Designing a helical minibinder against a bacterial CBS domain-containing protein

The site on this bacterial CBS domain-containing protein mixes two kinds of chemistry. Its helices and loops expose methionine, isoleucine, valine and phenylalanine side chains, with acidic and basic residues close beside them. A binder has to cover the oily surface while leaving the neighbouring charges with either a partner or access to water.

Target sequence: MTVLAYEIMTPSIKAVPQSWTMERLARFLTDNEITGSPVTDEHGDIVGIATLKDITEFRWNANRNDNDARLTPEEEQEARRLRMAIFEEMGKVPVEVRDIMTPSILSVDEQTPVRDIADIMMREHLHRIFVTKDKKITGIITTYDMLKLISDKELTSRCA

Starting binder, 64 residues in three helices: SFFSLEGLSREEYLQILANILHKIAEHRFKDDPEKLRKFKKGIDYLKYMTDKEVMKLARNILGQ

Here is the predicted structure of the unmutated complex.
Amino acid sequence: MTVLAYEIMTPSIKAVPQSWTMERLARFLTDNEITGSPVTDEHGDIVGIATLKDITEFRWNANRNDNDARLTPEEEQEARRLRMAIFEEMGKVPVEVRDIMTPSILSVDEQTPVRDIADIMMREHLHRIFVTKDKKITGIITTYDMLKLISDKELTSRCA
Amino acid sequence: SFFSLEGLSREEYLQILANILHKIAEHRFKDDPEKLRKFKKGIDYLKYMTDKEVMKLARNILGQ
């Protein structure tokens, strides 16, 4: 007897359109007290994930001992040139959630056995995975949901 | 104001903008390695922008 994804998932996922601005995304996440959300296209199909952690986590070592280093005149000219290119690009195409989201999303079908889900989450180092039916998101499974499986008497007996 | 949101310092706000710009670059320029390289190098120079320039860039990026 096998427990399936739809049996343990949290249904009713809040998602954001890929066409939203960064400000609207930040407001949505704050208002709903969540740190990330699946992203959808105009058809409602899942196209990625956007998280505050992906935006705020810094991996660049820009604050080394040269933070206060003065630029030579040549470096100042190069810096201005490169800076203008950034401003041109940002003015040319409005910034949307699609620009900053993780455009690949791992998901499982509603009929996927929880053992396979656990294997995927461990192999891919995922703290959560989305559940789909016909390319539409229907729920989410977290590591906490996997732990609840151990404590749920009916579900635990079915996994044995 | 730009620096008043959630009590962030100028440096913290620049780090957020830099992270966002890196994601934009990877998305928009993934098939153009030279443009990607130049854009990323430009991100390293954000720390030399004036406060006025930082605010203008943030408005363009954040949609304000």

All structures and binding outcomes here come from computation, not from experiments. Each design adds a mutation to the incumbent, the best binder up to that point, and is compared with it. Mutations always refer to the binder.

In the starting model, helix 1 of the binder runs past target I55, I86, M90 and V95, and its R28 forms salt bridges with target E89 and D99. Helix 2 lies along target L71, A79, L82 and I86, while helix 3 meets target F87, M90 and V95.

Carrying G42A, the modelled complex appears less stable than the starting one, and the mutation is dropped. Glycine 42 in helix 2 only grazes target L82 and I86, and with alanine there the binder has no reliably predicted placement. Alanine normally suits a helix better than glycine, so a plausible reading is that the helix passes too close to the target here to admit a methyl group.

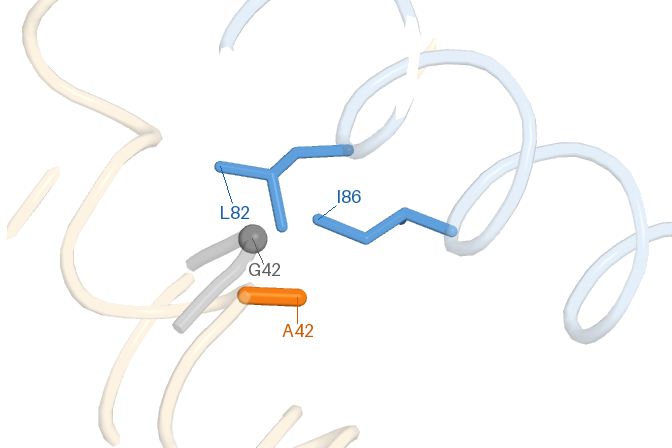
G42A beside target L82 and I86, with the old residue in gray, the new one in orange and the target's residues in blue. Each close-up shows one of several predicted models, with close polar atoms joined by dashes; the description keeps to bonds found in a majority of the models.

In the model, the I24V variant probably binds more strongly, and it becomes the incumbent. Isoleucine 24 in helix 1 rests against target M90 and V95. Valine keeps V95, gives up M90 and reaches target D99, while binder F39 also loses touch with M90. These contacts alone do not explain the gain, though a branched side chain one carbon smaller may let the helix settle more comfortably.

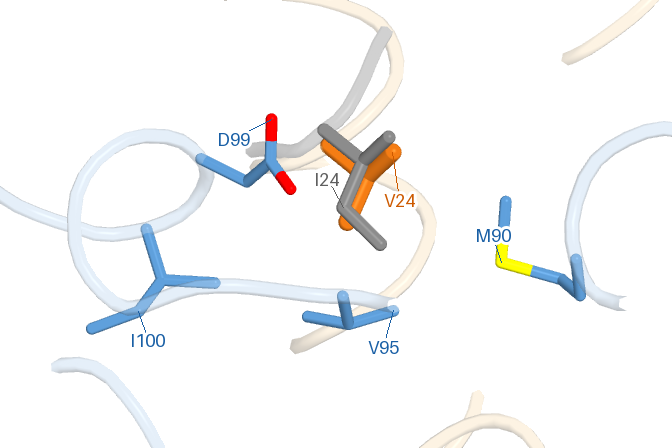
I24V with target M90, V95, D99 and I100.

F29M, compared with the incumbent, is predicted to reduce affinity and is not kept. Both side chains, in the loop after helix 1, lie against target E89, and the variant even gains a salt bridge from binder K35 to that glutamate. The contacts leave the loss unexplained, but a rigid ring may support this corner better than a flexible methionine.

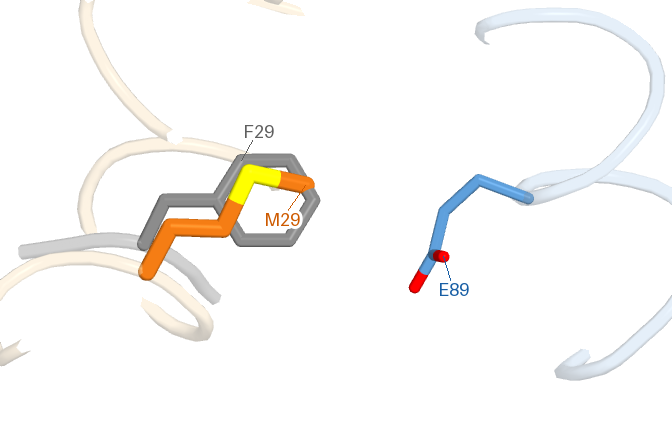
F29M next to target E89.

Modelled against the target, variant I16L shows essentially no change in affinity, so the incumbent stays. Either isomer at this helix 1 position merely brushes target I55. Binder K38 picks up a contact with target L82 elsewhere, without evident benefit. So light a touch seems indifferent to where the side chain branches.

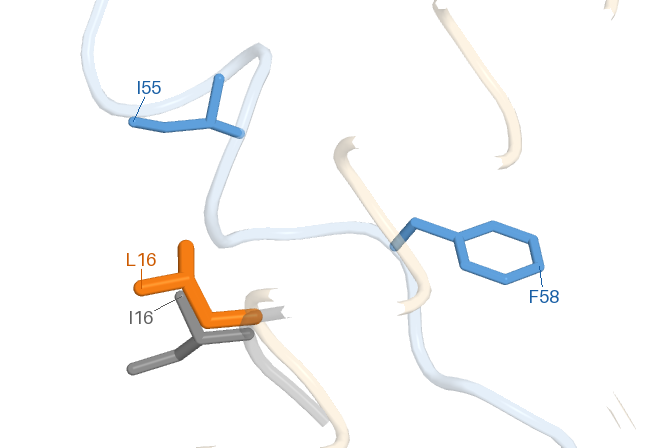
I16L near target I55 and F58.

With H22I, the predicted complex appears far less stable than the incumbent's, and the mutation is rejected. Histidine 22 in helix 1 leans on target W60, whereas the isoleucine variant yields no dependable binding arrangement. A flat, polar ring may suit the tryptophan in a way that a branched aliphatic group cannot, although no new contacts are available to check that idea.

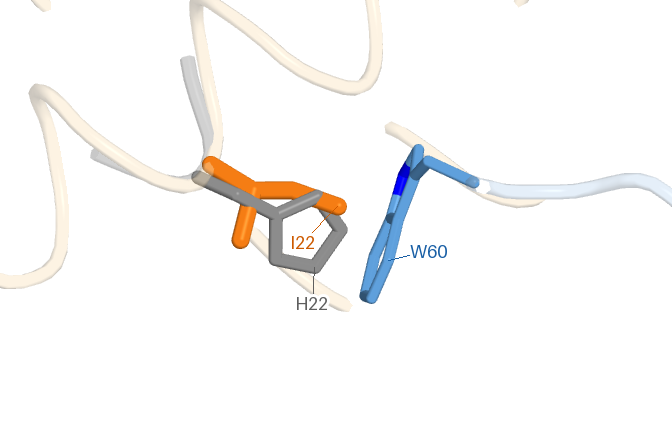
H22I and target W60, with the variant laid onto the earlier design's pose.

The I61W variant is expected to bind much less strongly and is set aside. Isoleucine 61 in helix 3 sits against target M90 and V95, and tryptophan retains only V95. The backbone hydrogen bond between binder L62 and target E23 also disappears. Binder E53 gains a contact with target F87, and K35 pairs with target E89 while nearing the like charge of target K92. The indole is probably too large for its space and displaces the end of the helix.

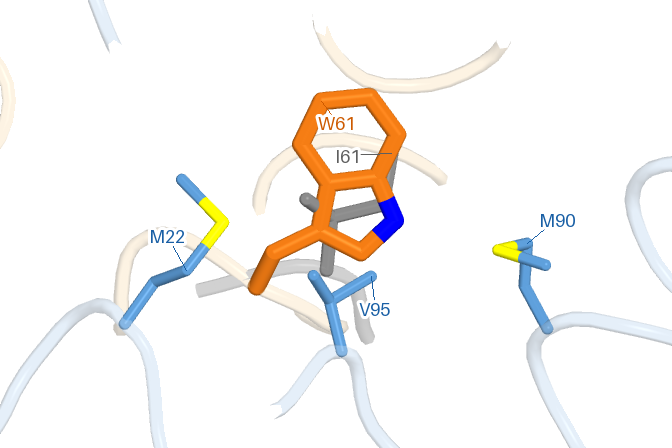
I61W with target M22, M90 and V95.

F2M is predicted to leave affinity about where it is, and the incumbent is retained. Neither phenylalanine nor methionine makes a lasting target contact from this spot in the N-terminal loop, which fits the lack of effect.

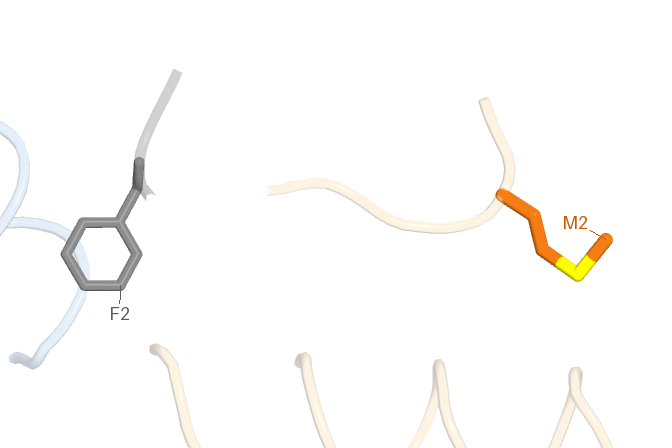
F2M, with the old binder laid onto the new pose and no target residue close enough to draw.

For variant Y45Q, the calculation gives a loss in affinity, and tyrosine stays. Y45 in helix 2 spreads across target L71, A79, L82 and R83. Glutamine holds none of them steadily, the binder shifts, and binder K41 comes away from target L82. A narrow polar side chain is apparently a poor substitute for a broad ring on this largely nonpolar patch.

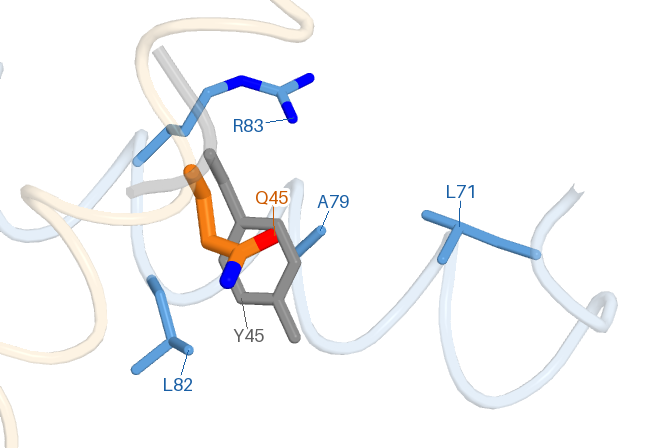
Y45Q with target L71, A79, L82 and R83.

Carrying E53V, the complex is computed to be less stable, so the mutation is discarded. In the incumbent, glutamate 53 in helix 3 just reaches target F87. Valine has no persistent contact, and the binder adopts a different pose. So faint an original contact explains little, but the glutamate forms a salt bridge with target R83 in the starting model, and its charge may help orient the binder.

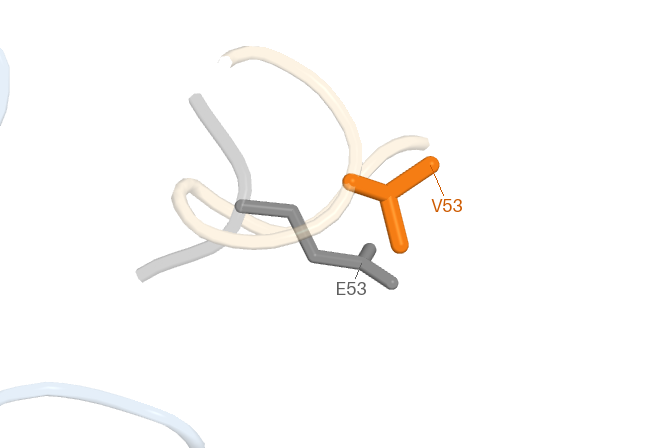
E53V, with the old binder laid onto the new pose and no target residue near enough to show.

The Y45L variant probably binds less strongly, according to the model, and is not adopted. Leucine keeps target A79 and L82 but lets go of L71 and R83, and a new contact between binder N19 and target F58 does not compensate. Together with the glutamine result, this suggests that hydrophobic character is not enough and that the patch needs the reach and breadth of the tyrosine ring.

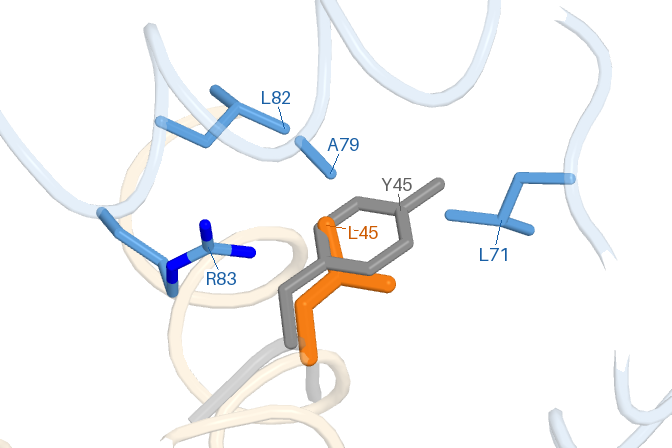
Y45L against target L71, A79, L82 and R83.

D44Y is predicted to preserve affinity, leaving the incumbent in place. Aspartate 44 in helix 2 skims target R64, and tyrosine finds no regular partner. Although an acid near an arginine looks useful, this marginal pairing seems to contribute little.

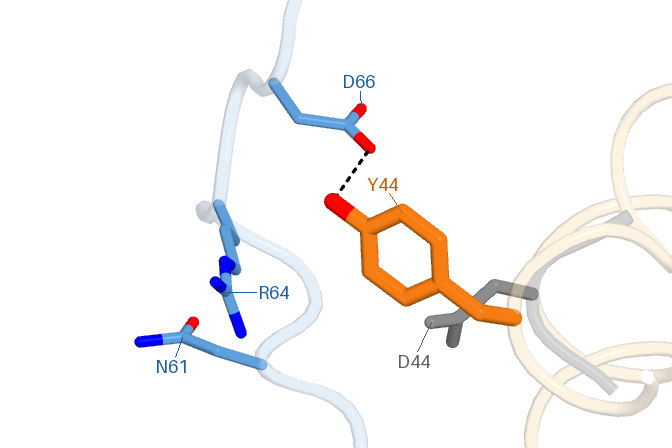
D44Y near target N61, R64 and D66.

Variant K38E shows no real change in computed affinity and is not carried forward. Lysine 38 in helix 2 has only a glancing contact with target L82. Glutamate lies against L82 and forms a salt bridge with target R81. The new pair may bring no net benefit because exposed charges are already well stabilized by water.

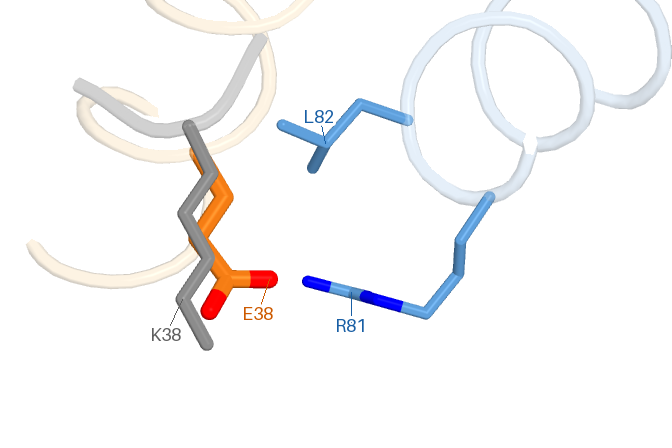
K38E with target R81 and L82.

With L21W, the modelled complex appears much less stable, and leucine is kept. L21 in helix 1 nestles against target I86 and M90. Tryptophan touches both and adds target E89, while binder A18 and L46 meet target W60 and binder F39 meets target A85. However, the backbone hydrogen bond from binder L62 to target E23 is lost. The extra contacts probably reflect an interface rearranged around an oversized ring, a reminder that more contact need not mean a better fit.

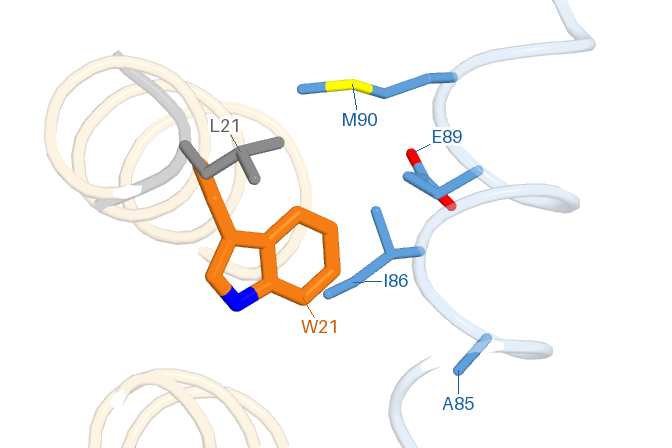
L21W among target A85, I86, E89 and M90.

The Q15W variant is expected to bind about as strongly as the incumbent, which it does not replace. Glutamine 15 in helix 1 lightly touches target F58 and W60, while tryptophan lies against target F58 and R64. This part of the site accommodates a large ring, but covering these loop residues seems to add little.

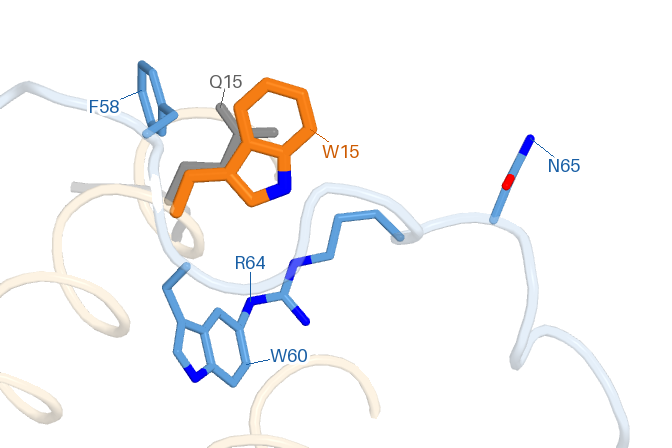
Q15W with target F58, W60, R64 and N65.

E53Y is predicted to lower affinity and is dropped. The glutamate's slight contact with target F87 goes, tyrosine forms no stable one in its place, and the binder docks differently. Since a small aliphatic residue and a large aromatic one fare alike, losing the carboxylate is a likelier cause than size, though the contacts do not establish this.

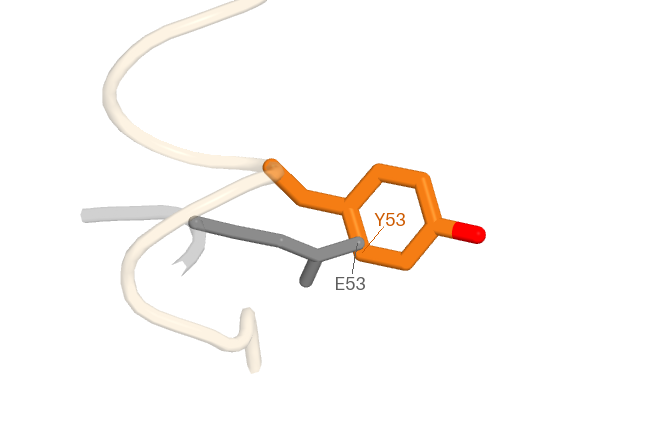
E53Y, with the old binder laid onto the new pose and no target residue within drawing range.

For variant K47R, modelled affinity is about unchanged, and the incumbent stands. Lysine 47 in helix 2 lies against target R64, putting two positive charges together. Arginine instead makes slight contact with target N67 and D68. Neither arrangement seems to matter much, perhaps because water screens the charges along this loop.

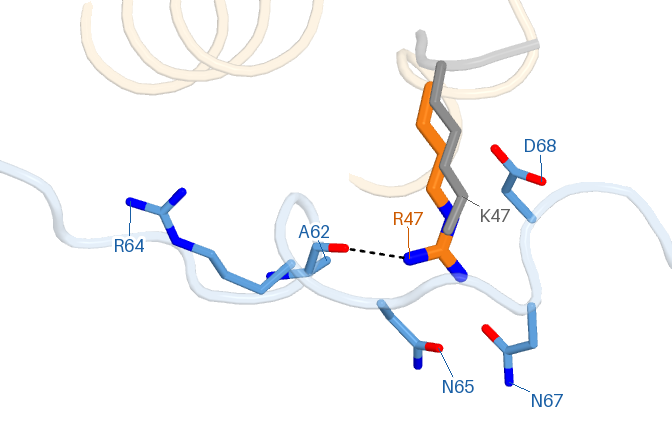
K47R near target A62, R64, N65, N67 and D68.

Carrying L21Y, the predicted complex appears far less stable, and the mutation is rejected. Where leucine fits against target I86 and M90, tyrosine leaves the model unable to place the binder with confidence. Both aromatic replacements at this position therefore fare badly, which points to a space suited to a compact aliphatic side chain.

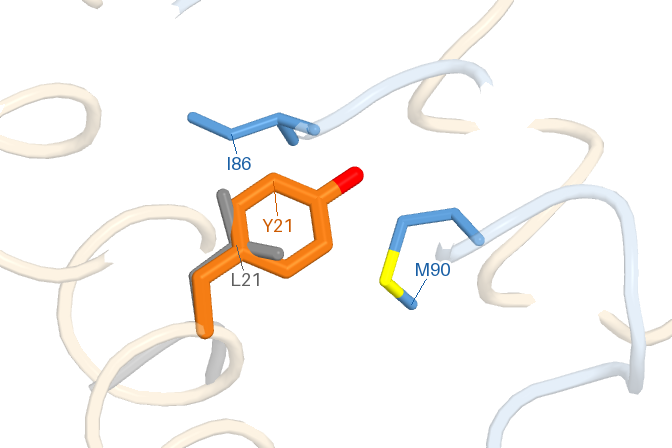
L21Y beside target I86 and M90.

The I61V variant is computed to bind more strongly and becomes the incumbent, with I24V retained. Valine keeps both of isoleucine's partners, target M90 and V95. Elsewhere, binder I20 gains target M22, K38 gains target L82 and F39 regains target M90, while V24 leaves target D99. Given the large loss with tryptophan, this position looks tight, and removing one carbon may let the neighbouring helices sit closer.

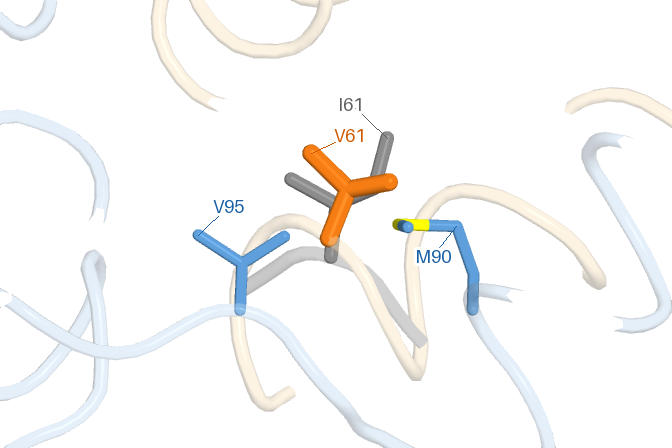
I61V against target M90 and V95.

N60A is predicted to maintain about the same affinity and is not taken up. Asparagine 60 in helix 3 rests on target M90 and shares a backbone hydrogen bond with target V95, whereas alanine only grazes M90. Binder H27 loses target I100 and its hydrogen bonds to the backbone of target D99 and M101, but gains target R98. Binder V24 and M49 pick up target D99 and R83, respectively. These losses and gains may roughly cancel.

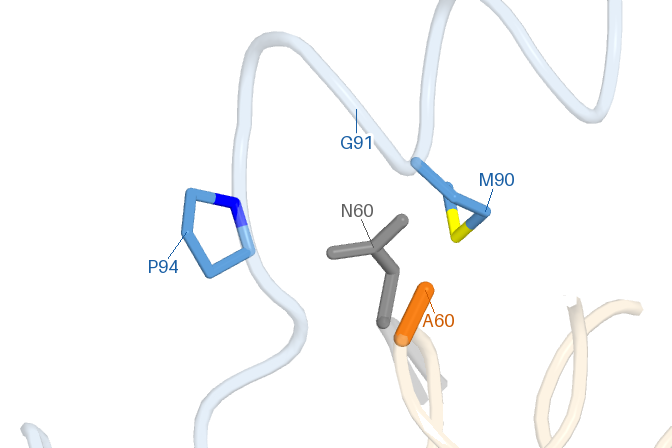
N60A with target M90, G91 and P94.

The best design overall is I24V+I61V. It is predicted to bind far better than the starting binder, and its interface is modelled with confidence.

Final sequence: SFFSLEGLSREEYLQILANILHKVAEHRFKDDPEKLRKFKKGIDYLKYMTDKEVMKLARNVLGQ

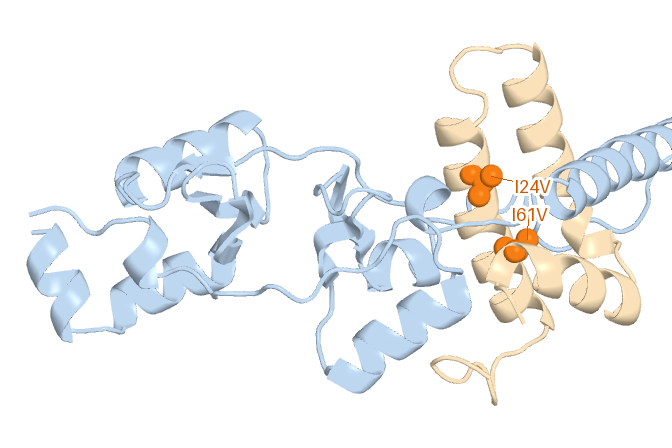
The final complex, with the target in pale blue, the binder in pale orange and the side chains that differ from the start as orange spheres.

The predictions favor a close fit of modest aliphatic side chains over target I86, M90 and V95: leucine at binder position 21 and valine at 24 and 61, with I20, F39 and L57 packing around them. They also favor glycine at 42, tyrosine at 45 across target L71, A79, L82 and R83, and the original H22, F29 and E53, though the reasons for those three are less clear. In the final model, binder R28 pairs with target E89 and D99, binder K23 pairs with target D54, and binder N19, H27, N60 and L62 hydrogen-bond to the target's backbone. Of these polar residues only N60 is varied, with little effect.

The predictions argue against large rings at binder positions 21 and 61, even a methyl group at 42, a smaller side chain at 45, and uncharged replacements such as valine or tyrosine at 53. The substitutions tried at 2, 15, 16, 38, 44 and 47 are about neutral, even when they add a salt bridge or a broad aromatic contact. On this target, the computed gains come from slightly trimming side chains at the hydrophobic center of the interface.